# Fitting a nanobody to a TerB family protein

How can a binder cover greasy side chains while satisfying the charges and backbone polar groups that lie among them? Burying a hydrophobic patch is favorable, but a polar group stripped of water needs a new partner. That is the problem at this site, formed by helices and loops of a TerB family tellurite resistance protein from Bacteroidota.

Target sequence: MNIQIPENLKAHFLRLYQMAICDDNFSSLELKMLYRFAEERGITSKNLDEILMNPVDTKNSLPHTLEDKVDYLYDLVLMIWADHQVDDNERSALEKYIKLFGFVEENVPAIADYLLEAVKNGKTKSDILYELQN

Starting nanobody: EVQLVESGGGLVQPGGSLRLSCAASGFTFELYPMSWVRQAPGKGLEWVATINYNSKYIDYVDSVKGRFTISRDNAKKSLYLQMNSLRAEDTAVYYCAKRNTLLRDSPGFYRGQGTLVTVSS

The two are predicted to dock like this:
């Protein structure tokens, strides 16, 4: 497939994969969720396999807009809630990415708490985007 | 428009108490950590206390620990500072403060007009 997939989106899936395999509770559910997230964006299973097998340098492939930051963090939190509990590794990974995505460091634990609760309670990406902008 | 309106200041003797209030509007109050800052006459701004969105994380400057209590009521969009055992060095204009955004690339904060606290015999 010759679909042009942006570097930051490739990096997004690589980061999700890395978090999933670093979790002691890595499961087929998290892997299925990864493929579902790709499918929702028009990325085939073959495209995702190629991304995971040919990892790009993610150093400069961070999301630039708040919309993209929310899009990525939403997937991450959904994956964290997959087993109905949040462990210390998952919490640390969430905070790491909030910090990397350019949120104020003093707010990082609060944003992590907010995102975990908002997604648990069924808030949409649009609800979260609005609340984080205002 | 972001608005922060402080109230509750006044003249009080050393050892006395005051409760400051801040009414907030124009933003999603319950998402933001909120702070009190103060400015003594002729001095710069000093951070006093911060409370996160759900009140689980609270911190104070050392000089007020044990004497001041920050709290918030998200339903009323209000921030509070209970000040006990007041000292002359607590004399300042007190401001309720909110960061401009949750993103680093927009530094700065909003504050209201302030409320004057004077601790004097």
């Amino acid at each position: 497939m010759n679909i042009q997939i942006p570097e930051n989106l490739k990096a997004h899936f690589l980061r999700l994969y890395q978090m999933a395999i670093c979790d002691d509770n890595f499961s087929s559910l998290e892997l299925k969720m990864l493929y579902r997230f790709a499918e929702e964006r028009g990325i085939t299973s073959k495209n995702l396999d190629e991304i995971l097998m040919n990892p790009v340098d993610t150093k400069n492939s961070l999301p630039h807009t708040l919309e993209d930051k929310v899009d990525y963090l939403y997937d991450l939190v959904l994956m964290i809630w997959a087993d109905h509990q949040v462990d210390d590794n998952e919490r640390s990974a969430l905070e790491k990415y909030i910090k990397l995505f350019g949120f104020v460091e003093e707010n990082v634990p609060a944003i992590a708490d907010y995102l975990l609760e908002a997604v648990k309670n069924g808030k949409t990406k649009s609800d979260i985007l609005y609340e984080l902008q205002n | 428009e972001v608005q922060l309106v402080e109230s509750g200041g006044g003249l009080v003797q050393p050892g006395g108490s005051l409760r400051l209030s801040c009414a907030a509007s124009g933003f999603t109050f319950e998402l933001y950590p909120m702070s009190w800052v103060r400015q003594a006459p002729g001095k710069g701004l000093e951070w006093v206390a911060t409370i996160n969105y759900n009140s689980k994380y609270i911190d104070y400057v050392d000089s007020v620990k044990g004497r001041f209590t920050i709290s918030r009521d998200n339903a009323k969009k209000s921030l509070y500072l209970q000040m006990n055992s007041l000292r002359a060095e607590d004399t300042a204009v007190y401001y309720c403060a909110k960061r401009n955004t949750l993103l680093r690339d927009s530094p700065g904060f909003y504050r209201g007009q302030g409320t004057l606290v004077t601790v004097s015999s």

All structures and binding effects here are inferred by computation, not observed in experiments. Residues are numbered sequentially along each chain, without an antibody numbering scheme.

The nanobody begins with all three binding loops, CDR1 to CDR3, touching the target. Each mutant is made from and compared with the reference, meaning the best design so far. Changes are always in the binder.

## R104M

Q: Arg104 in CDR3 hydrogen bonds to the target backbone at Lys99, Gly102 and Phe103, and lies against Gly102 and Val104. What happens with methionine in its place?

A: The predicted effect is negative, and the starting design remains the reference. The model finds no reliable placement for the mutant. Methionine is long and flexible but lacks arginine's side-chain hydrogen bond donors, which the target's backbone oxygens may need.

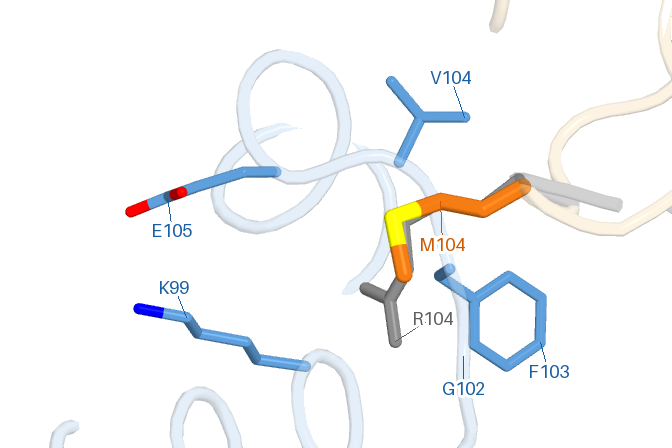
R104M beside target Lys99 and Gly102 to Glu105, with the old side chain gray, the new one orange and target residues blue. Here and below, any dashes link polar atoms that lie close in one sampled model; the text goes by what most predictions agree on, which may be fewer bonds.

## L103V

Q: Leu103 in CDR3 rests against target Phe103. How does the shorter valine compare?

A: By the model, this mutant is less likely to bind, so leucine stays. Its docking is uncertain, but valine, which branches close to the backbone, may not reach the aromatic ring.

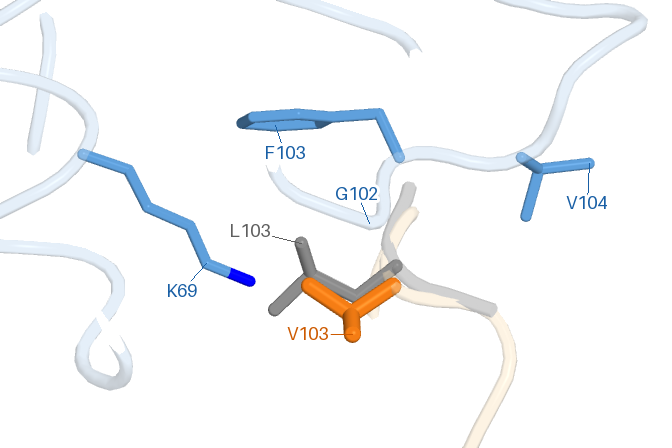
L103V with target Lys69, Gly102, Phe103 and Val104.

## T28E and L31H

Q: In CDR1, Thr28 touches target Glu131 and hydrogen bonds to Asn134, while Leu31 touches target Tyr114. What do glutamate at 28 and histidine at 31 do?

A: Together they have a negative predicted effect and are dropped. No dependable complex emerges. Repulsion from target Glu131 and a poorer hydrophobic contact are both plausible, but the two changes cannot be separated.

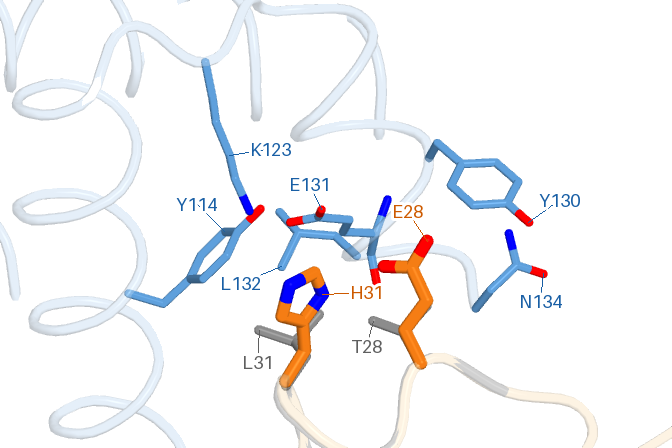
T28E and L31H laid onto the reference pose, near target Tyr114, Glu131 and Asn134.

## R99P

Q: Arg99, near the start of CDR3, contacts target Val104. What follows if it becomes proline?

A: Binding becomes less likely in the model, and the reference stands. The mutant has no well-defined bound position. Proline removes a long, charged side chain and restricts the backbone, either of which could unsettle the loop.

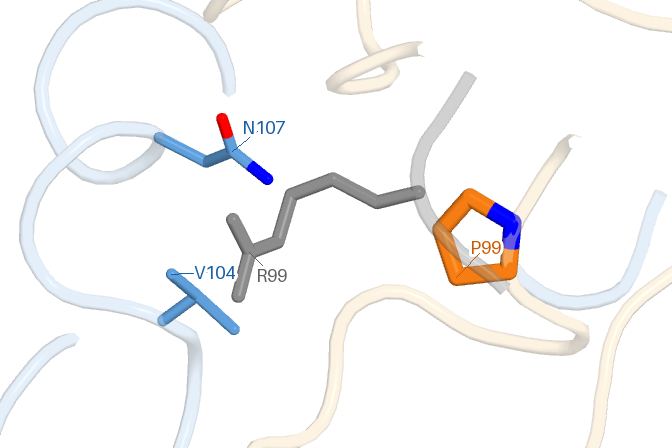
R99P with target Val104 and Asn107.

## T28S and L31N

Q: Binder Thr28 meets target Glu131 and Asn134, and binder Leu31 meets Tyr114. How do serine at 28 and asparagine at 31 fare?

A: The predicted effect is negative, so neither is kept. The model cannot place this mutant with confidence. Both changes reduce the nonpolar surface of CDR1, which may matter beside an aromatic ring.

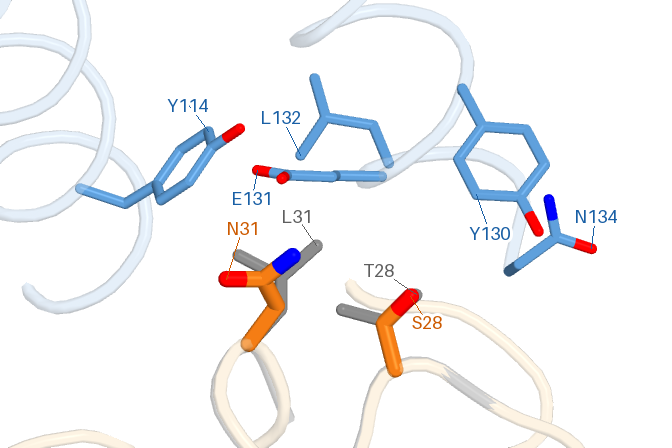
T28S and L31N laid onto the reference pose, near target Tyr114, Glu131 and Asn134.

## Y32H and R104G

Q: Tyr32 in CDR1 touches target Asn134, and binder Arg104 bonds to the target backbone around Gly102. What if they become histidine and glycine, respectively?

A: The model rates the pair less likely to bind, and it is set aside. No trustworthy contacts are available. Glycine gives up all side-chain bonding and histidine offers a smaller ring, so either could contribute.

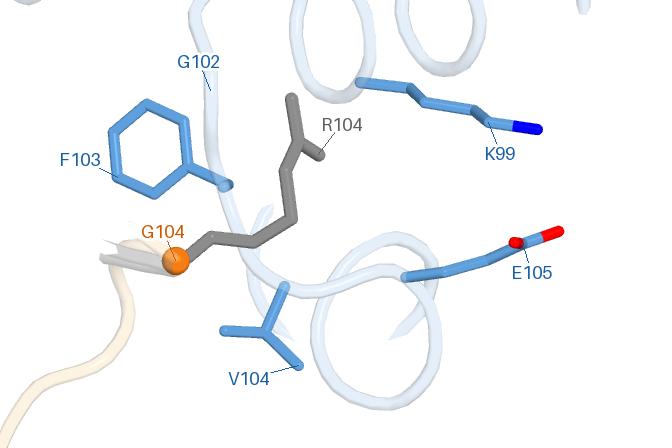
R104G with target Lys99 and Gly102 to Glu105.

## Y57W and R104H

Q: Tyr57 in CDR2 has no consistent target contact, whereas binder Arg104 reaches the backbone of target Lys99 and Phe103. What comes of tryptophan at 57 with histidine at 104?

A: The reference holds, as the predicted effect is negative. The bound arrangement is unresolved. Histidine may be too short to reproduce arginine's bonds, although a cost from tryptophan cannot be excluded.

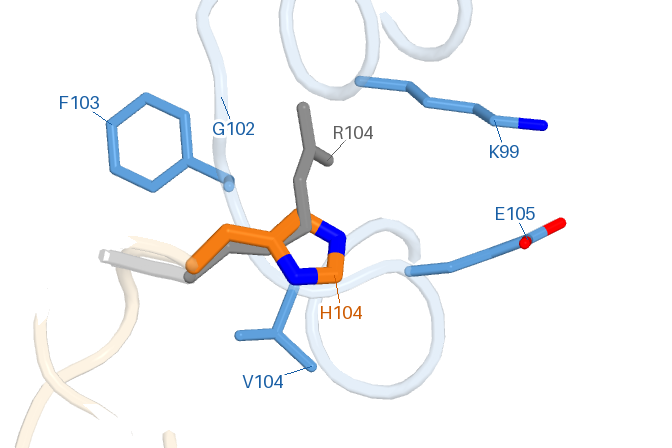
R104H with target Lys99 and Gly102 to Glu105.

## L31Y

Q: Leu31 in CDR1 sits against target Tyr114. How does a tyrosine at 31 compare?

A: This single change makes binding less likely, by the model, and is discarded. With no convincing complex to inspect, one inference is that the position suits a compact aliphatic group better than a bulky ring with a polar tip.

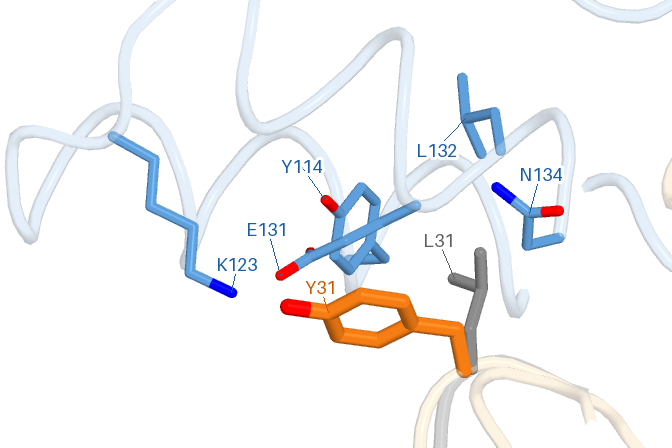
L31Y laid onto the reference pose, near target Tyr114, Glu131 and Leu132.

## F27I

Q: Phe27 in CDR1 touches Asn134, the target's last residue. What does exchanging its ring for isoleucine do?

A: The predicted effect is positive, and this mutant becomes the reference. Ile27 still touches Asn134. Elsewhere, binder Leu102 gains contact with target Phe103, while binder Pro33 loses contact with Asn107. The local contact does not explain the gain, though the loops may be settling differently.

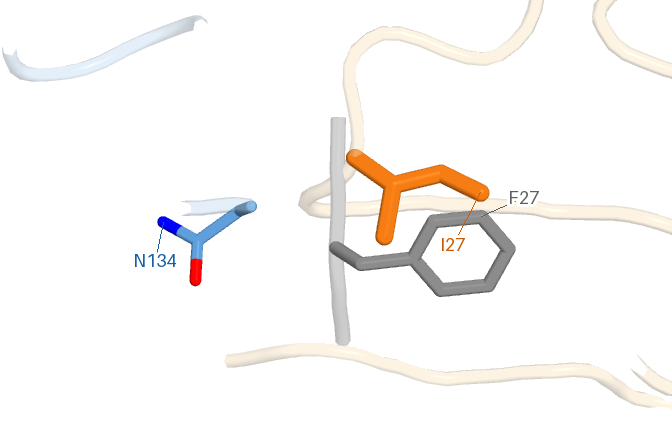
F27I with target Asn134.

## L31V and R104A

Q: In this reference, binder Leu31 touches target Ala110, Ile111 and Tyr114, and its backbone bonds to Asn107. Binder Arg104 still holds the target backbone around Gly102. What happens with valine at 31 and alanine at 104?

A: The mutant is less likely to bind, by the model, and is not carried forward. Its placement is unreliable. Losing arginine's hydrogen bonds is a plausible cause, consistent with R104M, but valine's own effect is hidden in the pair.

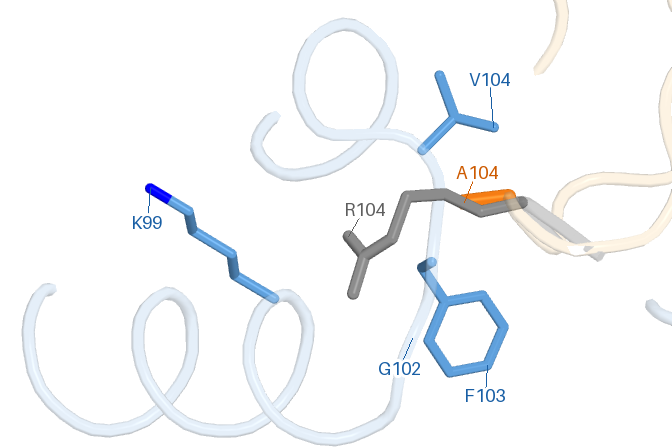
R104A with target Lys99, Gly102, Phe103 and Val104.

## E30I and T101S

Q: Glu30 in CDR1 only grazes target Ala110, and Thr101 in CDR3 has no steady target partner. What do isoleucine at 30 and serine at 101 bring?

A: Their predicted effect is positive, and both join the reference. Ile30 still only grazes Ala110, and Ser101 brushes target Val104. Binder Leu31 trades target Ala110 for Leu132, and binder Tyr53 gains contact with Asp113. Such faint contacts at the changed positions suggest an indirect benefit, which cannot be assigned to either change.

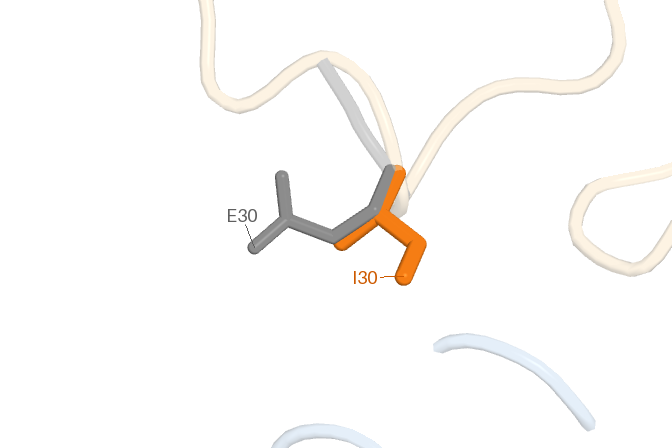
E30I, with no target residue near enough to be drawn.

## Y53L and R104Q

Q: Tyr53 in CDR2 lies over target Pro109, Ala110 and Asp113 and hydrogen bonds to Asp113. Binder Arg104 bonds to the target backbone at Lys99, Gly102 and Phe103. How do leucine at 53 and glutamine at 104 fare?

A: The predicted effect is strongly negative, and the reference is unchanged. Leu53 touches only Ala110. Gln104 keeps the backbone-to-backbone bond with Gly102 and contact with target Val104, but loses the bonds to Lys99 and Phe103. Binder Arg99 also loses a salt bridge to target Glu106, and binder Pro33 and Leu102 lose contact with Glu106 and Asn107, respectively. Weakening two polar anchors at once may explain the size of the drop.

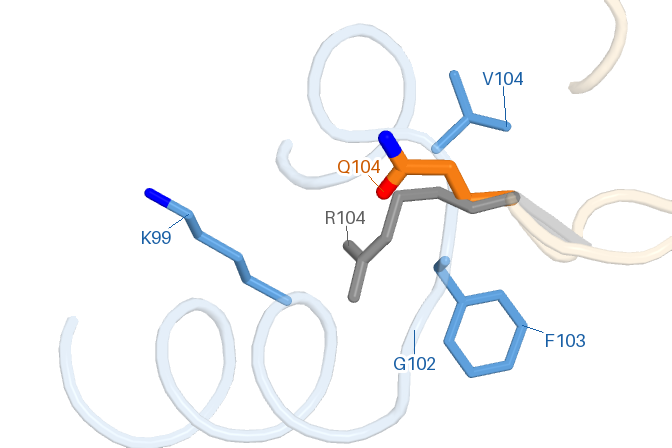
R104Q with target Lys99, Gly102, Phe103 and Val104.

## L31V and P33T

Q: In CDR1, Leu31 contacts target Ile111, Tyr114 and Leu132 and bonds through its backbone to Asn107, while Pro33 touches target Glu106. What follows from valine at 31 and threonine at 33?

A: By the model, binding is more likely, and this mutant is the new reference. Val31 lies against target Ala110, Ile111 and Tyr114. Thr33 touches Glu106, hydrogen bonds to its backbone, and takes over the backbone bond to Asn107. Threonine offers a hydroxyl and a backbone NH that proline lacks, while valine preserves hydrophobic cover. That may explain the gain, though neither change is tested alone.

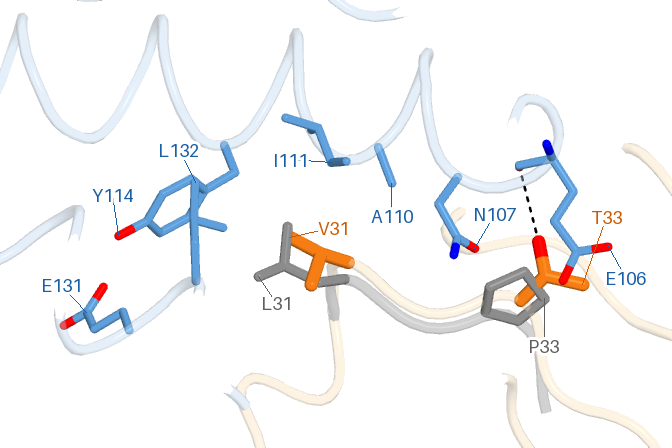
L31V and P33T with target Glu106, Asn107, Ala110, Ile111 and Tyr114.

## V31Y and L103E

Q: Binder Val31 covers target Ala110, Ile111 and Tyr114, and binder Leu103 now touches target Lys69 and Phe103. What if they become tyrosine and glutamate, respectively?

A: The model makes this mutant far less likely to bind, and both changes are dropped. It yields no credible docking. Tyrosine may crowd the helix, and glutamate may bury a charge against Phe103 at a cost that nearby Lys69 does not repay.

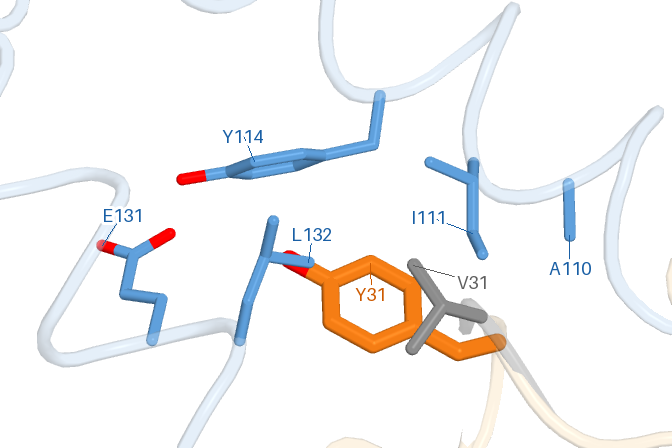
V31Y with target Ala110, Ile111, Tyr114, Glu131 and Leu132.

## Y32L and Y53P

Q: Binder Tyr32 touches target Asn134, while binder Tyr53 spans Pro109, Ala110 and Asp113, bonding to the last. What do leucine at 32 and proline at 53 do?

A: A negative predicted effect leaves both tyrosines in the reference. Leu32 only skims target Asn107 and Asn134, and Pro53 contacts Asn107 and Ala110 but not Asp113. Binder Val31 gains a backbone bond to Asn107 but leaves Ala110. Target Asn134 loses its contact with binder Val2 and its backbone bond with binder Thr28. The cost may lie at the helix, the chain end or both.

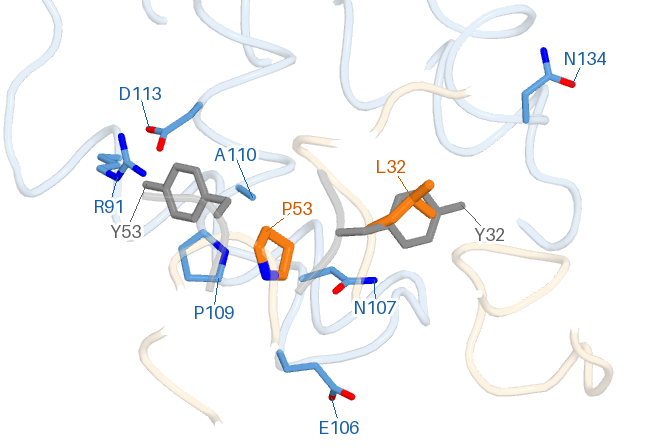
Y32L and Y53P with target Asn107, Pro109, Ala110, Asp113 and Asn134.

## T28V

Q: Thr28 in CDR1 touches target Tyr114 and hydrogen bonds to the backbone of Glu131 and Asn134. How does valine, with a methyl in place of the hydroxyl, compare?

A: It is less likely to bind, by the model, so threonine stays. Val28 touches Tyr114 and Glu131 but makes neither hydrogen bond. Binder Thr33 also loses its bond to target Glu106, and binder Tyr53 parts from Asp113. Since the two side chains are similar in shape, the hydroxyl probably helps position CDR1.

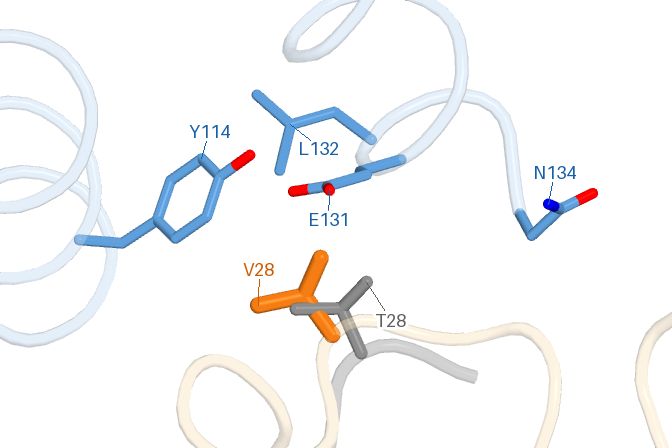
T28V with target Tyr114, Glu131, Leu132 and Asn134.

## The resulting design

The best design carries F27I, E30I, L31V, P33T and T101S. By the model, it is far more likely to bind than the starting nanobody, and its interface is predicted with confidence.

Final sequence: EVQLVESGGGLVQPGGSLRLSCAASGITFIVYTMSWVRQAPGKGLEWVATINYNSKYIDYVDSVKGRFTISRDNAKKSLYLQMNSLRAEDTAVYYCAKRNSLLRDSPGFYRGQGTLVTVSS

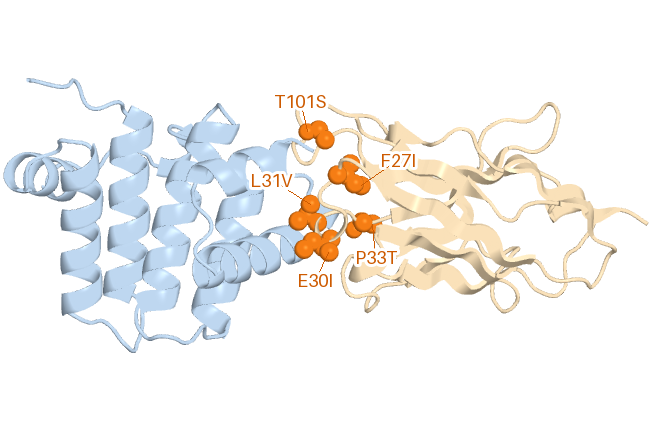
The final complex, with the target pale blue, the binder pale orange and side chains that differ from the start as orange spheres.

## What this target wants from a binder

The predictions favor hydrogen bonds to the target's backbone, with hydrophobic contacts alongside. In CDR3, this means arginine at 104, reaching target Lys99 and Phe103, and leucine at 103 against Phe103. Binder Arg99 pairs with target Glu106. Binder Leu102 contacts target Phe103, Asn107, Ile111 and Leu132 and bonds to the Val104 backbone, though no alternative is tested there.

In CDR1, they favor isoleucine at 27, the hydroxyl of threonine at 28, and compact valine at 31 together with threonine at 33. Binder Tyr32 and, in CDR2, Tyr53 engage target Asn134 and Asp113, respectively. Support for these tyrosines, as for binder Ile30 and Ser101, comes only from paired changes.

The predictions argue against replacing binder Arg104, shortening Leu103, putting proline at 99, removing the hydroxyl at 28 or placing tyrosine at 31. Polar residues at 31 and acidic ones at 28 or 103 also look unfavorable, with less certainty because each comes with another change.